# A nanobody against arsenate reductase

A glutamate stands on a helix of our target, arsenate reductase from Flavobacteriales, among leucines and other acidic residues. Just before that helix runs a loop rich in lysine and isoleucine. What should a nanobody offer such a surface?

The target sequence: MNFFLHLSTCNTCKKIIKELNLSKYNIEIIDVKKTPITLAQIEKIYNKIGSYKSLINKRAQLLKQKKIDSKKITELEAKELLNDHYTFLKRPILFYNGKVFVGNSKKEVEMAKKWINEQ

The starting nanobody: QVQLVESGGGLVQAGDSLRVSCAGSGFTFSLYYLGWFRQAPGKEREFVASISQNGNTKYADSVRGRFTISRDNAESMMYLQMNSLKPEDTAVYYCAAVFMLRGPPSEGDVYTYWGQGTQVTVSS

Structure prediction before any mutation:
Amino acid sequence: MNFFLHLSTCNTCKKIIKELNLSKYNIEIIDVKKTPITLAQIEKIYNKIGSYKSLINKRAQLLKQKKIDSKKITELEAKELLNDHYTFLKRPILFYNGKVFVGNSKKEVEMAKKWINEQ
Amino acid sequence: QVQLVESGGGLVQAGDSLRVSCAGSGFTFSLYYLGWFRQAPGKEREFVASISQNGNTKYADSVRGRFTISRDNAESMMYLQMNSLKPEDTAVYYCAAVFMLRGPPSEGDVYTYWGQGTQVTVSS
């Protein structure tokens, strides 16, 4: 199943949804605050990227609050964090037809746009 | 690989004190709830004590006031100070760990990682 993980309060994410015209594709657009990411979704992303730590939002306030040094956690611990709270996940994430795109950089968004249009 | 290794068990007399230790490796020790469990011959494994990542402790009624659990996150060590030991404290003592976001510290079936155990024998 294809999905786009975001926060509905994120203006950059709103712009990306419009730029990629995601509403016209068979993609489940998910606000991860309202609908937490599932283990199945985490595993699908992991299977393509190869690292849970690479998905950790290092600026998450909850890391400071819990005194977690994101540089020193293990892959297992990163998986636990991603499954616990939406703030630990980098956003946005597009999973579309077996490819994953992470973040809001121009390069990443352009690669996602090309991929979607070639399908 | 996560590992927990107990040490410090032995044979002591009733009324003696003993400290058992648990060394952790392969994980970020400070992010885990830790516990001590024990199993006497022919009996089910039972909860002894637990300590949260914040240092909050819980004890089984049978050991309260006699046993003290502690942790040293810098050295990745957990300890159980056992005072006023009784013959009924005779058991294999196990340390256990679970990621702090995943379970209550006092229920054995929620702990993910277990040590091999150390024998404590209290003779009368």
């Amino acid at each position: 199943m294809n999905f786009f993980l975001h926060l509905s309060t994120c203006n950059t994410c709103k712009k990306i949804i419009k730029e990629l015209n995601l509403s016209k594709y068979n993609i489940e657009i998910i606000d991860v605050k309202k609908t937490p990411i599932t283990l199945a979704q985490i595993e699908k992303i992991y299977n393509k990227i190869g690292s849970y730590k690479s998905l950790i939002n290092k600026r998450a306030q909850l890391l400071k609050q819990k005194k977690i040094d994101s540089k020193k956690i293990t892959e297992l611990e990163a998986k636990e964090l991603l499954n616990d709270h939406y703030t630990f996940l980098k956003r946005p994430i597009l999973f579309y037809n077996g490819k994953v795109f992470v973040g809001n950089s121009k390069k990443e968004v352009e690669m996602a746009k090309k991929w979607i249009n070639e399908q | 690989q996560v590992q927990l290794v107990e040490s410090g068990g032995g044979l002591v007399q009733a009324g003696d004190s003993l400290r058992v230790s648990c060394a952790g490796s392969g994980f970020t020790f400070s992010l885990y709830y830790l516990g001590w469990f024990r199993q006497a011959p022919g009996k089910e494994r039972e909860f002894v004590a637990s300590i949260s990542q914040n240092g909050n402790t819980k004890y089984a009624d049978s050991v309260r006031g006699r046993f003290t659990i502690s942790r040293d996150n810098a050295e990745s060590m957990m300890y159980l100070q056992m005072n006023s030991l009784k013959p009924e404290d005779t058991a294999v003592y196990y340390c256990a760990a679970v990621f702090m976001l995943r379970g209550p510290p006092s229920e054995g079936d929620v702990y993910t990682y277990w040590g091999q155990g150390t024998q404590v024998t209290v003779s009368s």

All structures and binding changes here are computed, not measured, and reflect how a model judges each variant's interface. Numbering runs sequentially along each chain and follows no antibody scheme. Every mutation is in the binder and is made on the best design so far.

## CDR3 and CDR1

Suppose the starting design acquires threonine in place of Arg102: which way does binding move?

Prediction: probably nowhere. The model cannot confidently place the nanobody with either residue at this CDR3 position, so we have no contacts to compare. We keep the starting design.

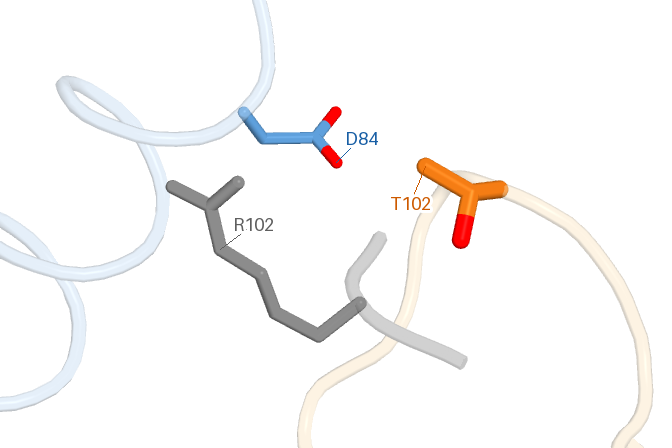
Threonine (orange) in place of Arg102 (gray), with the target's Asp84 (blue) and the old binder laid onto the new pose. Each close-up shows one of several predicted models, with close polar atoms joined by dashes; only those that persist from model to model count as bonds in the text.

With tyrosine in place of Thr28, in CDR1, what is the direction of any change in binding?

Prediction: upward, binding improves. A credible pose now appears. Tyr28 lies against the target's Asp69, Lys72 and Ile73 and hydrogen-bonds to the backbone of Asp69, while its own backbone bonds to the target's Glu77. A long ring with a polar tip plausibly reaches the loop where threonine cannot. We carry Tyr28 forward.

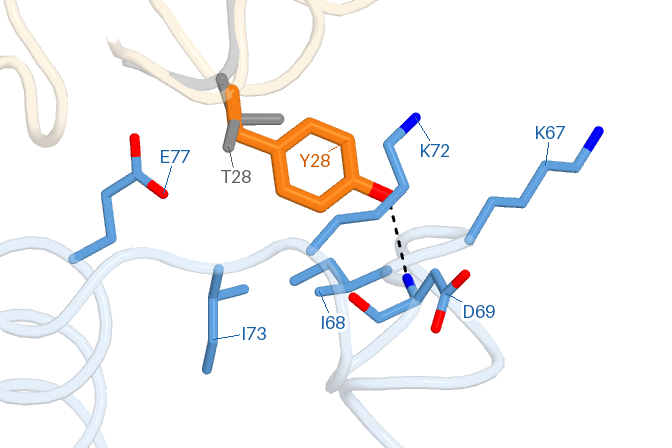
Tyrosine in place of Thr28, with target residues Asp69, Lys72, Ile73 and Glu77.

Is histidine in place of Tyr28, together with isoleucine in place of Leu31, affinity-enhancing, affinity-reducing or neutral?

Prediction: strongly affinity-reducing. Before the mutations, Tyr28 meets the target's loop and Leu31, also in CDR1, rests on its Ile68. Afterward, the pose is uncertain. Histidine is shorter than tyrosine, and isoleucine branches earlier than leucine, but we cannot separate their effects.

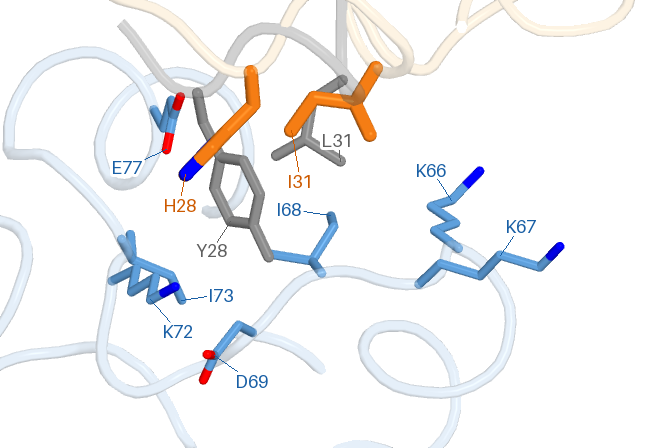
Histidine in place of Tyr28 and isoleucine in place of Leu31, with target residues Ile68, Asp69, Lys72 and Ile73.

Does a design with threonine in place of both Tyr28 and Met100 bind worse than the best design so far?

Prediction: yes, far worse. No reliable pose remains to support Tyr28's loop contacts or the contact of CDR3's Met100 with the target's Asp84. Undoing the helpful tyrosine could be explanation enough, so we learn little about position 100.

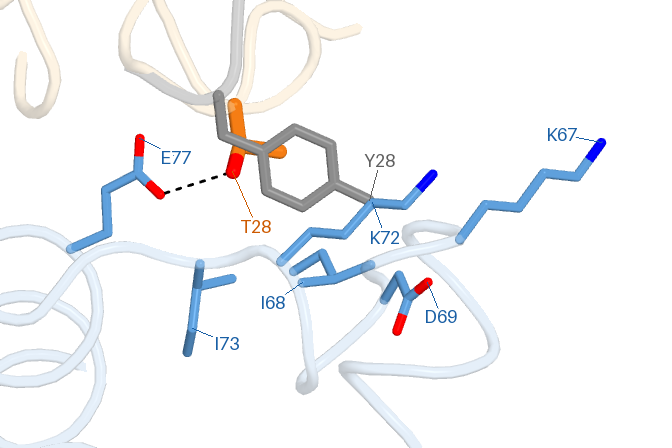
Threonine in place of Tyr28, with target residues Asp69, Lys72, Ile73 and Glu77.

## The target's helix and neighboring loop

Does leucine in place of Phe99 strengthen binding?

Prediction: no, binding gets much weaker. Phe99, in CDR3, lies across the target's Glu77, Glu80 and Leu81, where the leucine and the glutamates' carbon stems can offer a nonpolar surface. With Leu99, the model finds no convincing arrangement, which suggests that being hydrophobic is not enough.

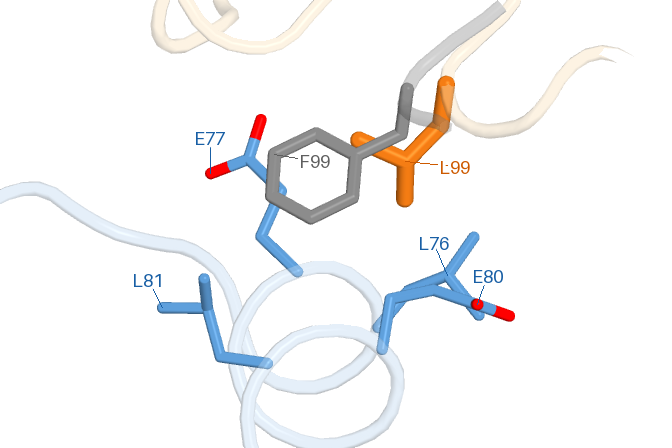
Leucine in place of Phe99, with target residues Leu76, Glu77, Glu80 and Leu81.

If we put arginine in place of Phe99, where does binding go?

Prediction: most likely a long way down. Arginine could in principle pair with the target's Glu77 or Glu80, yet no dependable pose emerges. A flexible, charged chain appears to be a poor substitute for the ring.

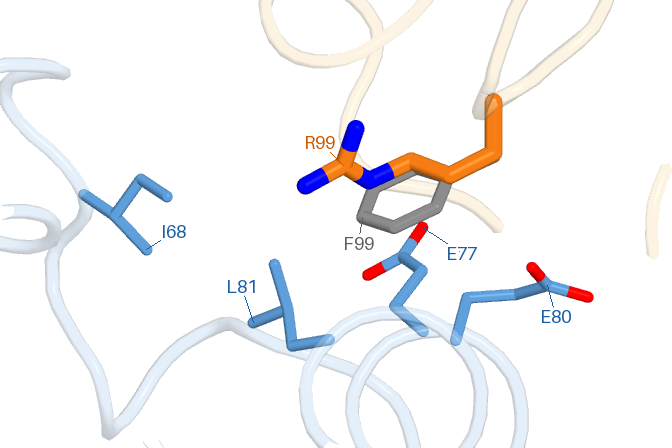
Arginine in place of Phe99, overlaid on the earlier pose, with target residues Glu77, Glu80 and Leu81.

In which direction, if any, does phenylalanine in place of Leu31 shift binding?

Prediction: downward, binding deteriorates. Leucine makes a nonpolar contact with the target's Ile68, whereas phenylalanine leaves the nanobody's placement in doubt. Extra hydrophobic bulk alone does not seem to suit this spot.

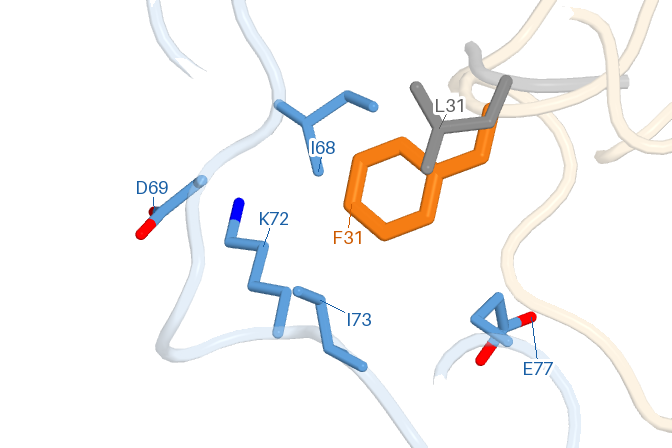
Phenylalanine in place of Leu31, with target residues Ile68, Asp69 and Lys72.

How would you categorize glycine in place of Phe99: enhancing, reducing or neutral for affinity?

Prediction: sharply reducing. Glycine removes the whole side chain that covers the target's Glu77, Glu80 and Leu81, and the complex loses its definition. Lost packing is the likely cause, perhaps with a floppier CDR3.

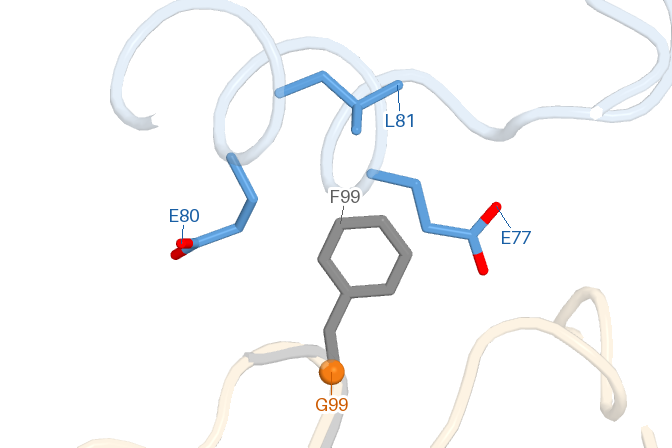
Glycine in place of Phe99, overlaid on the earlier pose, with target residues Glu77, Glu80 and Leu81.

Is binding worse with leucine in place of Phe27 and lysine in place of Tyr113?

Prediction: yes, much worse. Phe27 in CDR1 only grazes the target's Thr74 and Glu77, and Tyr113 in CDR3 just brushes its Leu76. Such light contacts do not explain why the pose becomes unreliable. Either ring might help shape the binder's own loops.

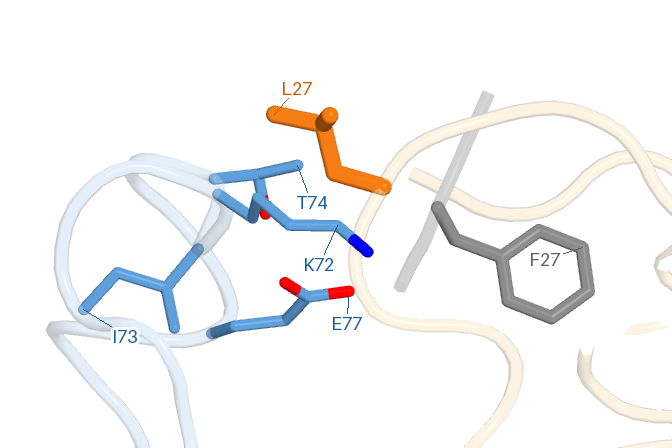
Leucine in place of Phe27, overlaid on the earlier pose, with target residues Thr74 and Glu77.

## Around the target's Asp69 and Glu80

Does phenylalanine in place of Tyr28 tighten binding?

Prediction: no, it weakens binding greatly. Only the hydroxyl is removed, yet the model can no longer settle on a pose. We can infer that, in this design, its hydrogen bond to the target's Asp69 backbone matters beyond the ring's packing.

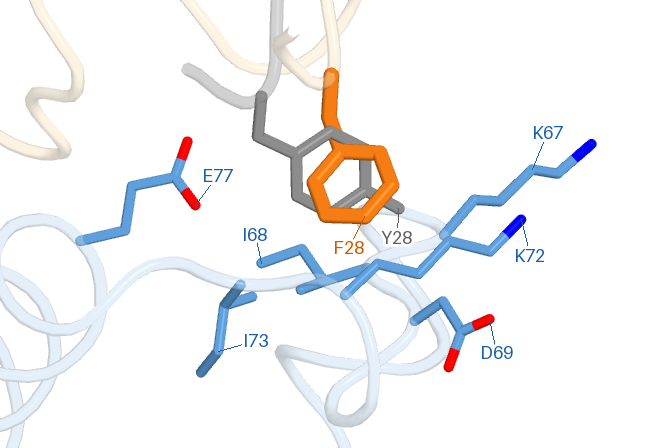
Phenylalanine in place of Tyr28, with target residues Asp69, Lys72 and Ile73.

Imagine histidine in place of Arg102: which way would binding move?

Prediction: downward, most likely. In the best design so far, Arg102 forms a salt bridge with the target's Glu80. Histidine, shorter and mostly uncharged, probably cannot sustain it, and gives no trustworthy pose. Replacing this arginine in the starting design may make little difference because that design has no settled interface to lose.

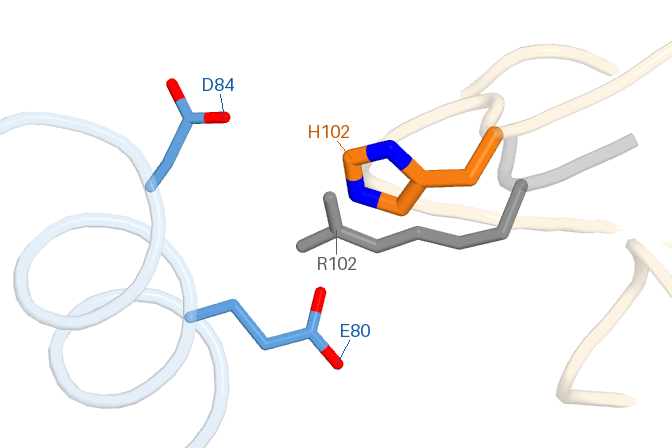
Histidine in place of Arg102, with target residues Glu80 and Asp84.

For histidine in place of Phe99, what direction does binding take?

Prediction: steeply downward. The packing against the target's Glu77, Glu80 and Leu81 gives way to an uncertain placement. Histidine keeps a flat ring, but it may be too small and polar for this patch.

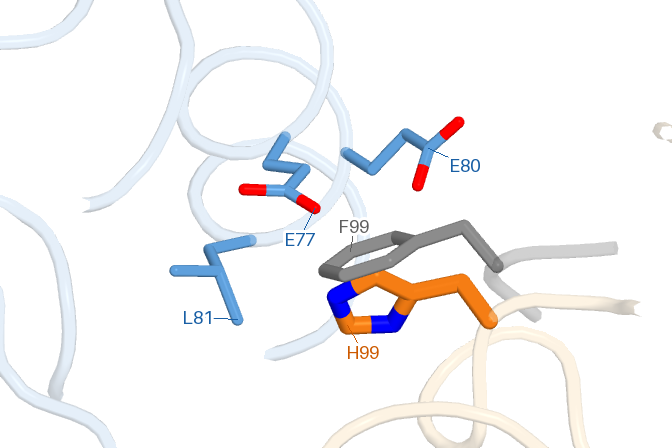
Histidine in place of Phe99, with target residues Glu77, Glu80 and Leu81.

Would you call tyrosine in place of Leu31 affinity-enhancing, affinity-reducing or neutral?

Prediction: affinity-enhancing. Tyr31 keeps the contact with the target's Ile68, adds one with Glu77, and hydrogen-bonds to the backbone of Asp69 and Lys72. Since phenylalanine here is a setback, the hydroxyl probably makes the difference.

The neighbors adjust too. Tyr28 gives up its bond to the target's Asp69 and settles against Thr74 and Glu77, while Tyr113 now rests on the target's Leu76. We carry Tyr31 forward alongside Tyr28.

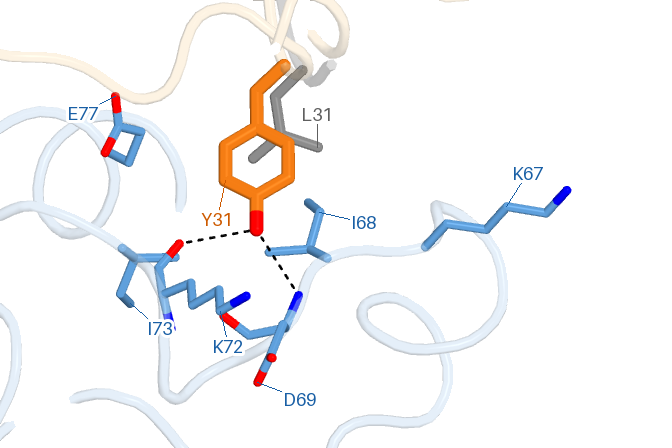
Tyrosine in place of Leu31, with target residues Ile68, Asp69, Lys72 and Glu77.

## Around the target's Glu77

Is a design with tryptophan in place of Tyr28 a poorer binder than the best design so far?

Prediction: yes, far poorer. Tyr28 now fits against the target's Lys72, Ile73, Thr74 and Glu77, and with tryptophan no clear binding mode survives. The double ring may be too bulky for that space.

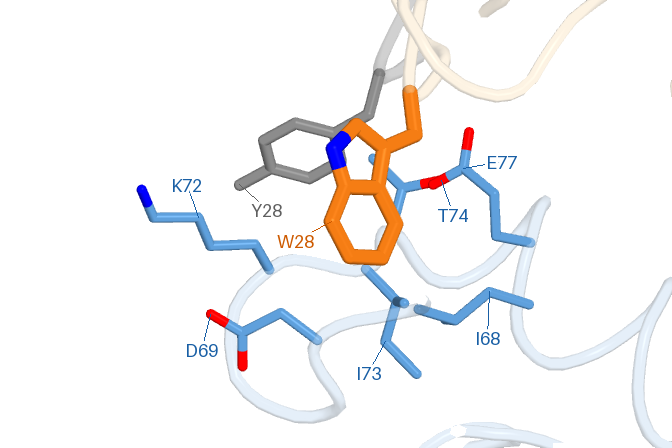
Tryptophan in place of Tyr28, overlaid on the earlier pose, with target residues Lys72, Ile73, Thr74 and Glu77.

With Tyr31 present, does threonine in place of Tyr28 strengthen binding?

Prediction: no, binding gets weaker. A pose persists, perhaps held by Tyr31, but Thr28 merely skims the target's Lys72. Tyr31 also loses its bond to that lysine's backbone, and Tyr113 its packing on the target's Leu76. The ring at 28 thus seems to steady contacts beyond its own.

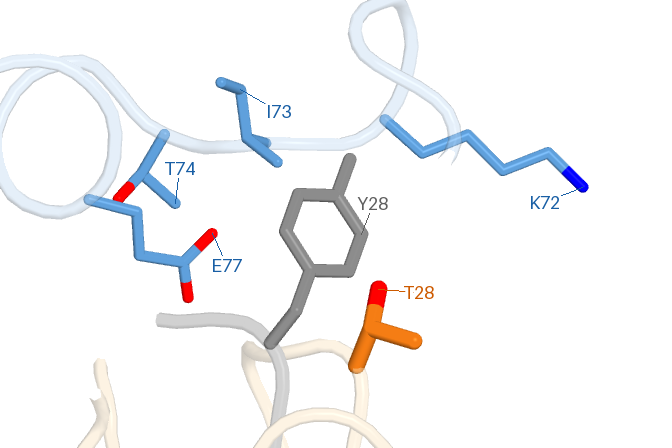
Threonine in place of Tyr28, with target residues Lys72, Ile73, Thr74 and Glu77.

Suppose the best design so far takes leucine in place of Tyr32: where does binding move?

Prediction: far downward, most likely. Tyr32, in CDR1, both leans on the target's Glu77 and hydrogen-bonds to it. Leucine has neither ring nor hydroxyl, and either loss could explain why its pose is unresolved.

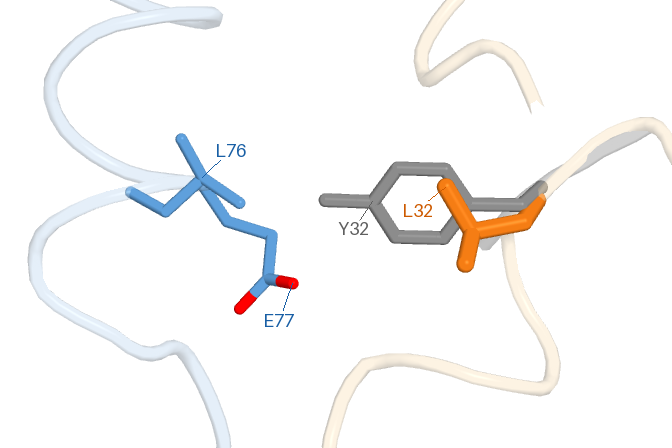
Leucine in place of Tyr32, overlaid on the earlier pose, with target residues Leu76 and Glu77.

## CDR3 along the helix

What direction of change, if any, follows from tyrosine in place of Phe99?

Prediction: downward, by a large margin. Phenylalanine still covers the target's Glu77, Glu80 and Leu81, while tyrosine yields no secure placement. The added hydroxyl may crowd the site or be buried without a partner.

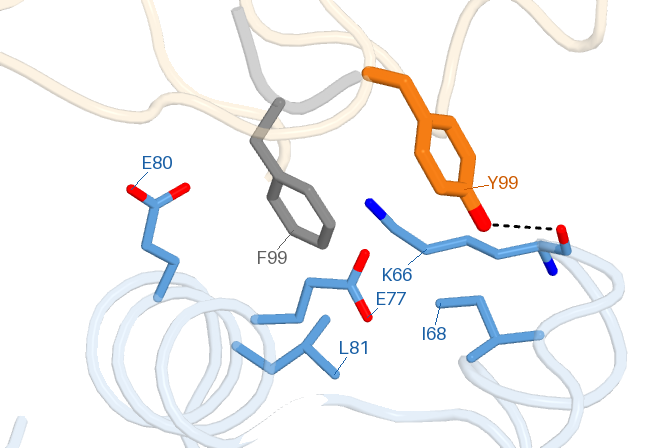
Tyrosine in place of Phe99, with target residues Ile68, Glu77, Glu80 and Leu81.

Taken together, do leucine in place of Met100 and leucine in place of Pro105 enhance affinity, reduce it or leave it alone?

Prediction: they enhance it. Met100 at this stage touches the target's Lys66 and Ile68, whereas Leu100 meets Lys66, Glu80 and Asp84. Tyr31 also gains packing against the target's Lys72. Position 105 makes no lasting target contact with either residue, though removing proline could change how CDR3 bends. Neither mutation can take the credit alone, and we keep both.

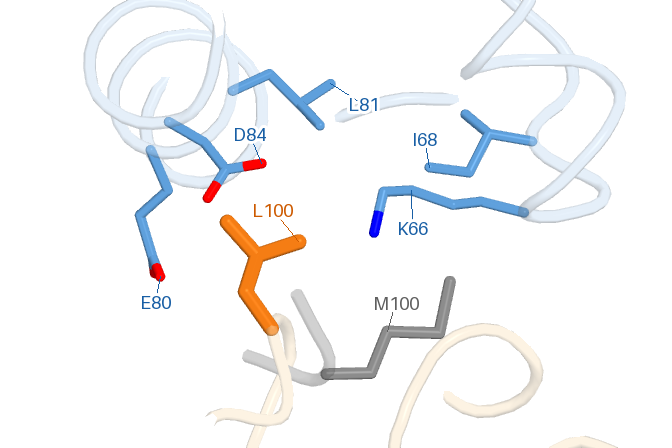
Leucine in place of Met100, with target residues Lys66, Ile68, Glu80 and Asp84.

## The whole interface

The best design overall carries Tyr28, Tyr31, Leu100 and Leu105. It is predicted to bind far better than the start, with moderate confidence in the modelled interface.

Its sequence: QVQLVESGGGLVQAGDSLRVSCAGSGFYFSYYYLGWFRQAPGKEREFVASISQNGNTKYADSVRGRFTISRDNAESMMYLQMNSLKPEDTAVYYCAAVFLLRGPLSEGDVYTYWGQGTQVTVSS

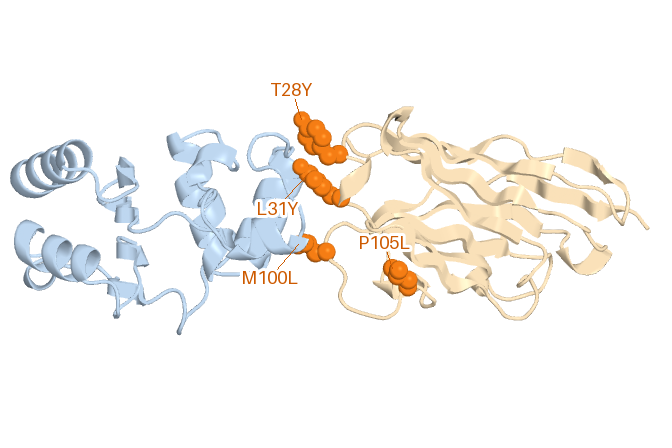
The final complex, with the target pale blue, the binder pale orange and the side chains that differ from the start as orange spheres.

So what does this target want? In CDR1, the predictions favor tyrosines. Tyr28 lies along the target's Lys72, Ile73 and Thr74, with its backbone bonded to Glu77. Tyr31 covers the target's Ile68 and bonds to the loop's backbone, and Tyr32 bonds to the target's Glu77.

In CDR3, they favor phenylalanine at 99, against the target's Ile68, Glu77, Glu80 and Leu81, and a long positive side chain at 102, where arginine ends up paired with the target's Asp84. Leucines at 100 and 105 are supported only as a pair. Tyr113 adds packing on the target's Leu76 and a hydrogen bond to its Glu80.

The predictions argue against smaller, charged or more polar residues at 99, against exchanging the CDR1 tyrosines even for other rings where those are tried, and against replacing Phe27 and Tyr113 together. Above all, they treat phenylalanine and tyrosine as different tools, favoring the hydroxyl where it can reach the target loop's backbone and the bare ring over the helix's Leu81.